# Nanobody mutations against a DUF4168 domain-containing protein

The target is a DUF4168 domain-containing protein from Alcaligenaceae.

Target sequence: MAQGNAAPANSAAPAATQIVKPTDSQLEQYARTYKKVAQTASEYQPRLDAAKSDAERQSIVQEADQRLVGVVTANGMDLADYNGISLAIQQDPALRQRVEGMIK

Starting nanobody, numbered sequentially rather than by an antibody scheme: QVQLVESGGGLVQPGGSLRLSCAASGFTFRIYVMNWYRQVPGQGLEWVTSITREGDTYYADSVKGRFTVSRDNPKSTVSLQMNSLKPEDTGVYYCMATNELLILEDHWGQGTQVTVSS

Here is the predicted structure of the unmutated complex.
């Protein structure tokens, strides 16, 4: 299993996140994935509420971030596509409103 | 407690320059996407620019080539260099932070006024 992390990403520079203008199908998959990410993130809320220092909160957030990346890929969505759609939503209020309606 | 505090706004003549800054605290800055939005009087919020955790930058067409966003992770700041300013750039500029994986949970600053006028 350790050998599998010699990913085909090669020695090339890390790929930049690119904006992805989603198809309707991609947006639906994004919304389902977002719900799972949000559900998983909510499991950290009791620990965040109980944290007594900024350092402890930052540690919990870093742990959660690593876990949430795994949730995206476990839901069958390429992380680059997920992040690219997130960028599209940030710059397009109509798209944001659409995805908010799917997530409720 | 998450805080975003913008500064650097002011009155400038057309063609002039301003540099806005946003100081962040209360969260792990380096993993957040940082954004600038602006509110033009009588209109809705307009997205201006974003800079990802990796440092990739994106700009609205109306500011491309004139504005440059940058971030300084050790200092937990994001800056917006605004050149060749036009009257249409007048507005309140807001810094916004979001976790890239949960972008609907956003945090906003209180804004800084930019006025471009002769």
């Amino acid at each position: 299993m350790a050998q599998g992390n010699a990913a085909p990403a090669n020695s090339a520079a890390p790929a930049a996140t690119q904006i992805v203008k989603p198809t309707d199908s991609q947006l639906e998959q994004y919304a389902r994935t977002y719900k799972k990410v949000a559900q998983t993130a909510s499991e950290y809320q009791p620990r965040l509420d109980a944290a007594k220092s900024d350092a402890e909160r930052q540690s919990i957030v870093q742990e959660a971030d690593q876990r949430l990346v795994g949730v995206v890929t476990a839901n069958g969505m390429d992380l680059a596509d997920y992040n690219g759609i997130s960028l599209a939503i940030q710059q397009d209020p109509a798209l944001r409103q659409r995805v908010e309606g799917m997530i409720k | 407690q998450v805080q975003l505090v913008e500064s650097g706004g002011g009155l400038v003549q057309p063609g002039g320059s301003l540099r806005l800054s946003c100081a962040a605290s209360g969260f792990t800055f380096r993993i957040y996407v940082m954004n600038w939005y602006r509110q033009v009087p009588g209109q809705g919020l307009e997205w201006v620019t974003s800079i990802t955790r990796e440092g990739d930058t994106y700009y609205a067409d109306s500011v491309k080539g004139r504005f440059t966003v940058s971030r300084d992770n050790p200092k937990s700041t994001v800056s917006l260099q605004m050149n060749s300013l036009k009257p249409e750039d007048t507005g309140v500029y807001y810094c916004m932070a979001t976790n890239e994986l949960l972008i609907l949970e956003d945090h906003w600053g209180q804004g800084t006024q930019v006025t471009v006028s002769s």

All structures and all effects on binding are computed, not measured.

## Design 1: L101N

Leu101, in the binder's CDR3, rests against target Leu68 and Tyr82, and its backbone hydrogen-bonds to that tyrosine. With L101N, the nanobody is predicted to bind much more weakly, so the starting design is kept. The variant cannot be placed reliably on the target, but a polar amide probably suits this hydrophobic patch poorly.

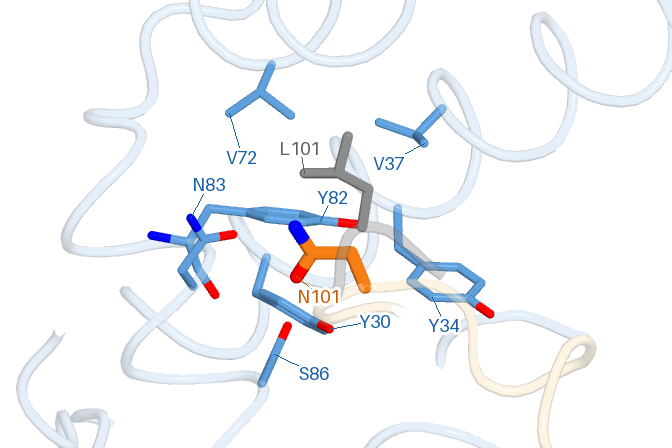
L101N laid onto the earlier pose, with the old side chain gray, the new one orange and target residues, including Val72 and Tyr82, blue. Throughout, dashed lines are the polar contacts of just the one model drawn; only those that persist from model to model count as bonds in the text.

## Design 2: N35F

N35F replaces a CDR1 asparagine that only grazes target Gln90. The design is predicted to bind more weakly and is set aside. Phe35 packs against Gln90 and binder Thr28 reaches target Gln58, but CDR2 loses its hydrogen bonds to target Thr17 and its contact with Ile19. Accommodating the ring may disturb the neighboring loop.

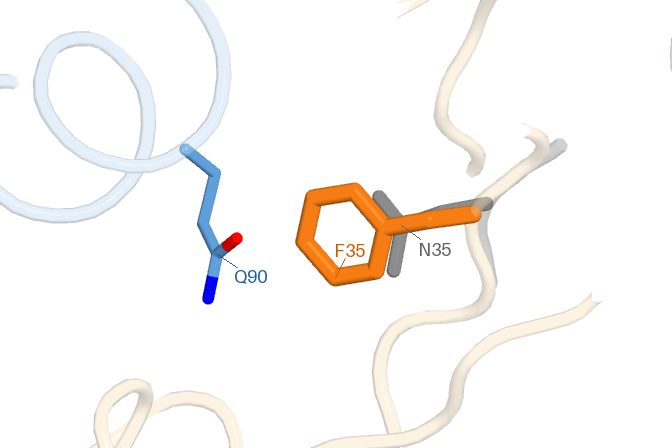
N35F beside target Gln90.

## Design 3: L104V

In CDR3, Leu104 lies against target Tyr34, Arg96, Val99 and Glu100, with backbone hydrogen bonds to Tyr34 and Arg96. L104V is predicted to bind more weakly, and leucine stays. Val104 keeps only the interactions with Tyr34, which binder Ile103 now also touches. Valine seems too short to reach the helix bearing Arg96.

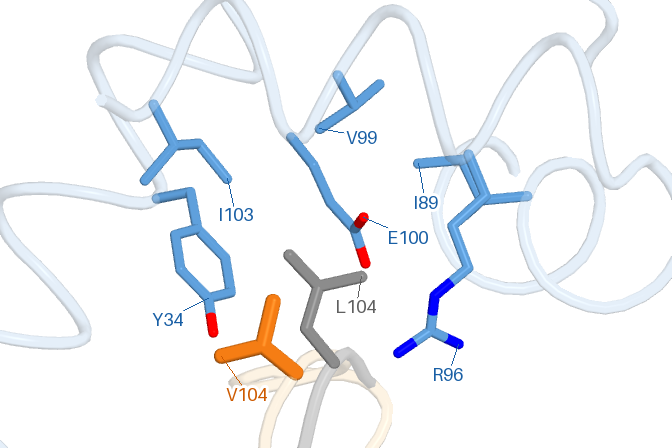
L104V with target Tyr34, Arg96, Val99 and Glu100.

## Design 4: S50Q

Ser50 of CDR2 makes glancing contact with target Gln90. The S50Q design is predicted to bind about as tightly as the best design so far, and is not adopted. Gln50 hydrogen-bonds to target Gln90 and Gln91, but these bonds may only repay the cost of desolvating and ordering a longer polar side chain.

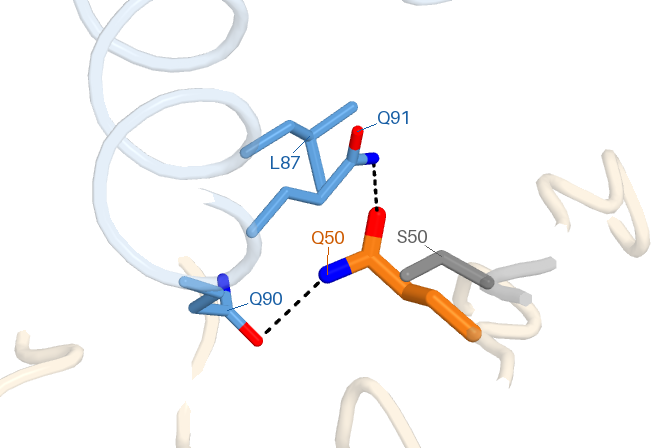
S50Q with target Leu87, Gln90 and Gln91.

## Design 5: L102I

L102I alters the CDR3 leucine that sits on Tyr34, Val37 and Ala38 of a target helix. The result is predicted to bind more weakly and is dropped. Ile102 retains Val37 and Ala38 but loses Tyr34, the binder shifts, and hydrogen bonds to target Thr17, Asn83 and Arg96 are lost. Since the side chains are isomers, shape is the likely cause.

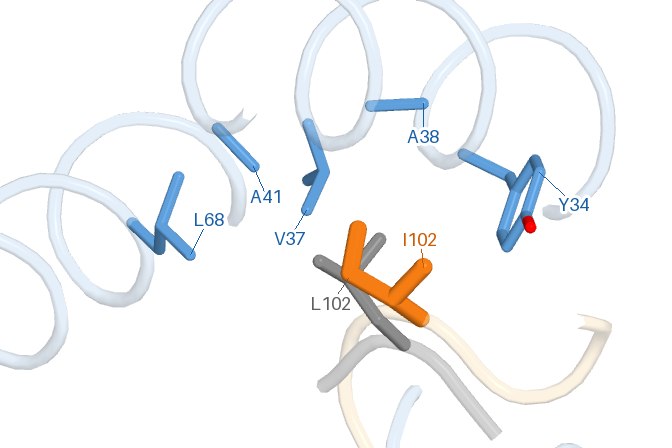
L102I against target Tyr34, Val37 and Ala38.

## Design 6: Y32H

Tyr32, in CDR1, has no lasting contact with the target. With Y32H, the nanobody is predicted to bind much more tightly, and this becomes the best design so far. His32 makes no lasting contact either. Elsewhere, binder Asp56 and Glu100 lose hydrogen bonds to target Thr17 and Asn83 respectively, and binder Leu101 leaves target Leu68. The contacts do not explain the gain.

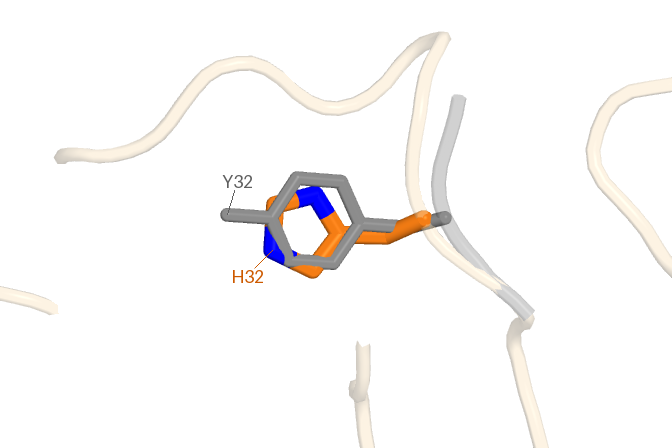
Y32H, with no target residue near enough to draw.

## Design 7: Y58R

Tyr58 of CDR2 hydrogen-bonds to the backbone of target Thr17 and leans on Leu87. Added to Y32H, Y58R is predicted to bind more weakly and is not kept. Arg58 preserves the hydrogen bond but touches target Ile19 instead of Leu87, while binder Glu100 loses its backbone bond to target Ser86. Arginine may be an imperfect substitute for the ring's packing surface.

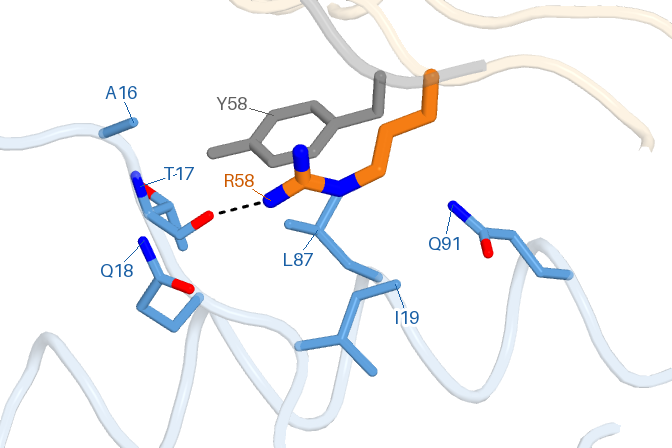
Y58R with target Thr17, Ile19 and Leu87.

## Design 8: L102Y

L102Y puts an aromatic ring where CDR3 Leu102 meets target Tyr34, Val37 and Ala38. This design is predicted to bind much more weakly, so leucine remains. Tyr102 touches Tyr34 and Ala38 and extends to Ala41, but misses Val37, and its CDR3 neighbors lose interactions with target Gln90 and Arg96. The ring is probably too long to sit as leucine does.

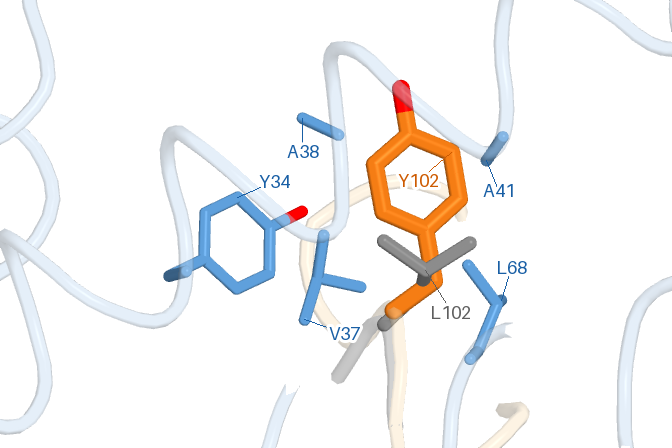
L102Y with target Tyr34, Val37, Ala38 and Ala41.

## Design 9: L102A

L102A places a methyl group at the same patch of target Tyr34, Val37 and Ala38. The nanobody is predicted to bind much more weakly, and the mutation is discarded. Ala102 merely brushes Tyr34, and the pose moves. With smaller, larger and differently branched replacements all faring worse, the site appears to select for both size and shape.

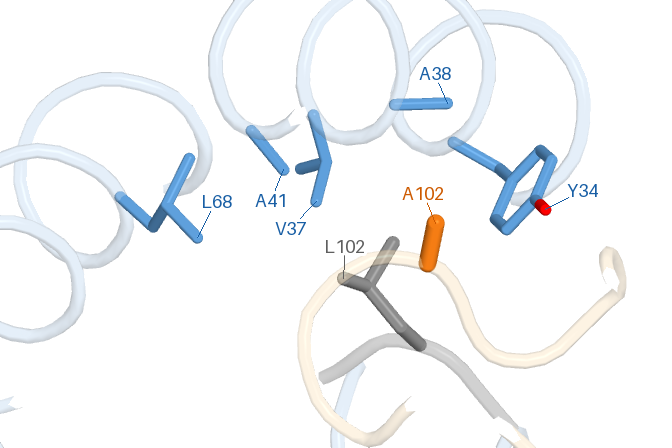
L102A facing target Tyr34, Val37 and Ala38.

## Design 10: I103W

The binder's Ile103, in CDR3, nestles against target Ser86, Ile89 and Gln90. I103W is predicted to bind much more weakly and is left behind. Trp103 hydrogen-bonds to target Tyr30 and contacts Tyr30, Tyr34, Ile89, Arg96, Val99 and Glu100. However, it gives up Ser86 and Gln90, and binder Leu104 loses its hold on Arg96. The indole may compete for surface its neighbor already uses.

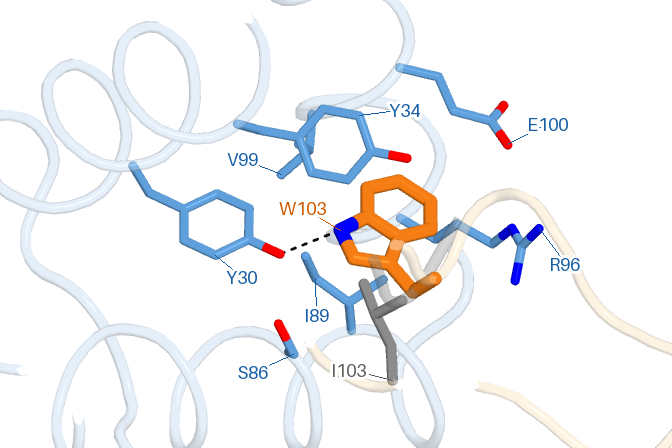
I103W among target Tyr30, Tyr34, Ile89 and Arg96.

## Design 11: Y58K

Y58K exchanges the CDR2 tyrosine that engages target Thr17 and Leu87 for lysine. The variant is predicted to bind much more weakly, so tyrosine is retained. Lys58 finds no stable partner, the binder shifts, and its Asn35 and Trp47 lose target Gln90 and Gln91 respectively. Unlike arginine, lysine also forfeits the Thr17 bond, which may explain its larger penalty.

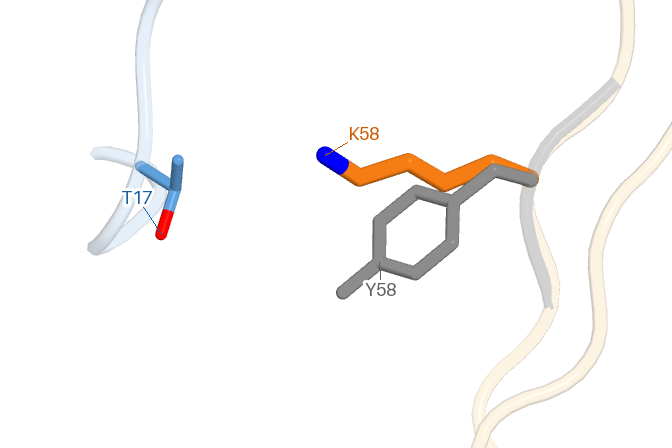
Y58K near target Thr17, with the old binder laid onto the new pose.

## Design 12: I103Y

I103Y introduces tyrosine at the CDR3 position that contacts target Ser86, Ile89 and Gln90. It is predicted to bind much more weakly than the best design so far, which stands. The nanobody adopts a different pose, with Tyr103 on target Tyr34 and Ala38. As with tryptophan, the original site seems unable to house a large ring.

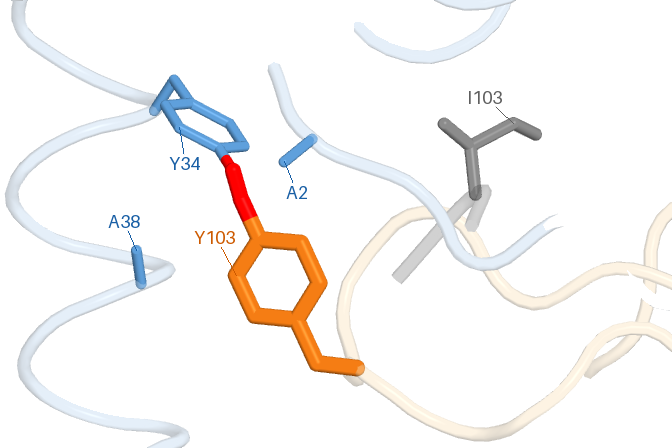
I103Y with target Tyr34 and Ala38, the old binder overlaid on the new pose.

## Design 13: D106E

Asp106 in CDR3 forms a salt bridge with target Arg96. The D106E design is predicted to bind more tightly, and the mutation is carried forward with Y32H. Glu106 keeps the bridge, although binder Ile31 and Ile103 lose target Val61 and Ile89 respectively, and binder Leu104 loses its backbone bond to Arg96. The extra methylene may ease the charge pairing, but the contacts alone do not account for the gain.

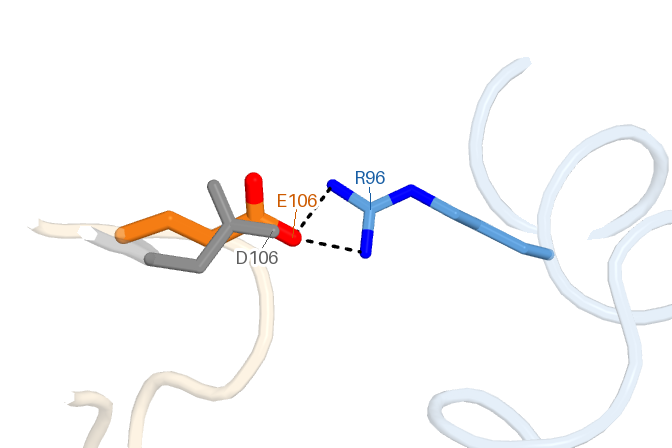
D106E beside target Arg96.

## Design 14: L104D

CDR3 Leu104 now lies against target Tyr34, Arg96 and Glu100, with a backbone bond to Tyr34. With L104D, the design is predicted to bind much more weakly and is rejected. Asp104 holds no steady contact, even with the positive Arg96. A short carboxylate lacks leucine's nonpolar reach and may be repelled by target Glu100.

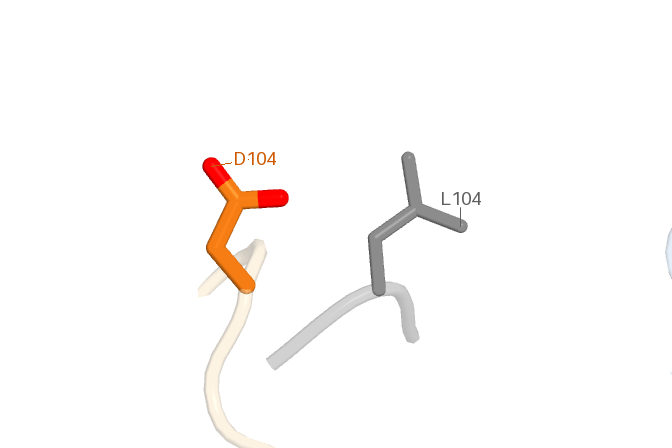
L104D, with the old binder laid onto the new pose and no target residue close enough to draw.

## Design 15: I103K

I103K brings a positive charge to CDR3 where binder Ile103 currently touches target Ser86 and Gln90. The nanobody is predicted to bind much more weakly, and isoleucine stays. In a shifted pose, Lys103 only skims target Tyr30 and Tyr34, and other binder residues lose interactions with target Thr17, Asn83 and Gln90. The site probably prefers a compact, uncharged group.

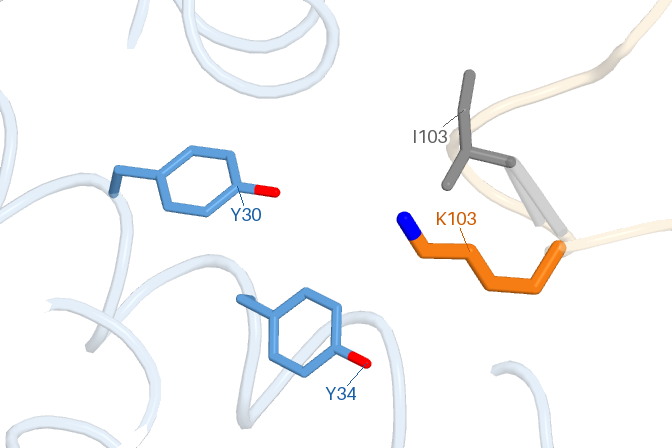
I103K near target Tyr30 and Tyr34, with the old binder superposed on the new pose.

## Design 16: V33L

Val33 of CDR1 rests on target Leu87. V33L is predicted to bind more tightly and joins Y32H+D106E in the best design so far. Leu33 still contacts Leu87, and binder Ile103 regains target Ile89. The longer hydrophobic side chain plausibly fills the space beside Leu87 more snugly.

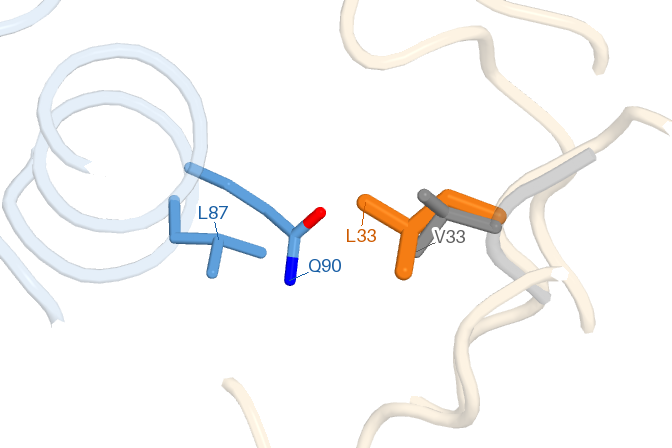
V33L with target Leu87 and Gln90.

## Design 17: I103K

Here I103K is made with Leu33 present and binder Ile103 touching target Ser86, Ile89 and Gln90. The design is predicted to bind more weakly and is not retained. Lys103 hydrogen-bonds to Ser86, but the nanobody sits in a different pose. That polar bond apparently cannot replace isoleucine's packing.

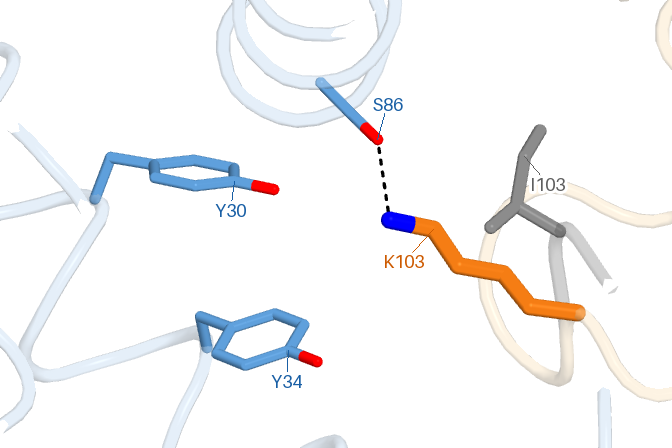
I103K with target Tyr30, Tyr34 and Ser86, the old binder laid onto the new pose.

## Design 18: E100Y

The binder's Glu100, in CDR3, lies against target Asn83 and hydrogen-bonds through its backbone to Ser86. E100Y is predicted to bind much more weakly, so glutamate is kept. Tyr100 preserves these interactions and adds target Thr17, but binder Asn35 and Ser50 lose their bonds to target Gln90, and binder Thr28 leaves target Val61. The ring may gain its contact by unsettling the wider interface.

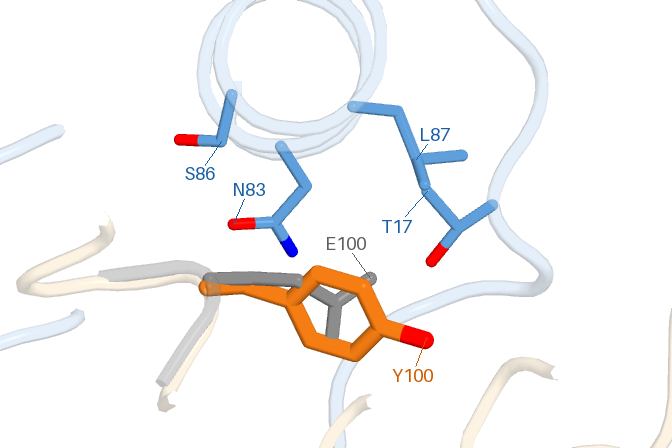
E100Y with target Thr17, Asn83, Ser86 and Leu87.

## Y32H+V33L+D106E

The best design overall carries Y32H+V33L+D106E. It is predicted to bind much more tightly than the starting nanobody, and its interface is modelled with confidence.

Final sequence: QVQLVESGGGLVQPGGSLRLSCAASGFTFRIHLMNWYRQVPGQGLEWVTSITREGDTYYADSVKGRFTVSRDNPKSTVSLQMNSLKPEDTGVYYCMATNELLILEEHWGQGTQVTVSS

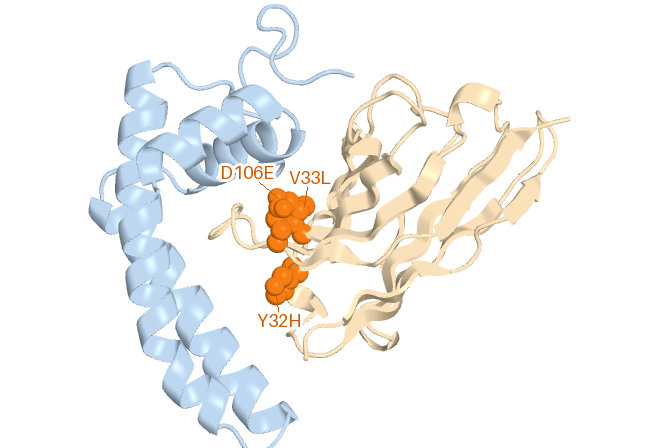
The final complex, with the target pale blue, the binder pale orange and the side chains of Y32H+V33L+D106E as orange spheres.

## What this target wants from a binder

The predictions favor an aliphatic stretch of CDR3 fitted closely to the target's helices. Binder Leu101 lies on target Tyr82, and binder Leu102 on target Tyr34, Val37 and Ala38. Binder Ile103 covers target Ser86, Ile89 and Gln90, while binder Leu104 spans target Tyr34, Arg96 and Glu100.

Around this core, the models prefer a binder with tyrosine at 58 for target Thr17, Ile19 and Leu87, leucine at 33 for target Leu87, and glutamate at 106 for target Arg96. They also favor histidine over tyrosine at 32, for reasons the contacts do not reveal. Binder Asn35, Tyr37 and Ser50 hydrogen-bond to target Gln90. Binder Trp47 meets target Gln91 and binder Arg53 pairs with target Asp65, though positions 37, 47 and 53 are untested.

The predictions argue against shortening or rebranching the core leucines, putting polar or charged groups in the core, placing large rings at binder positions 35, 100, 102 or 103, and using a basic residue at 58. They often give no reward for added contacts, especially when existing ones are displaced.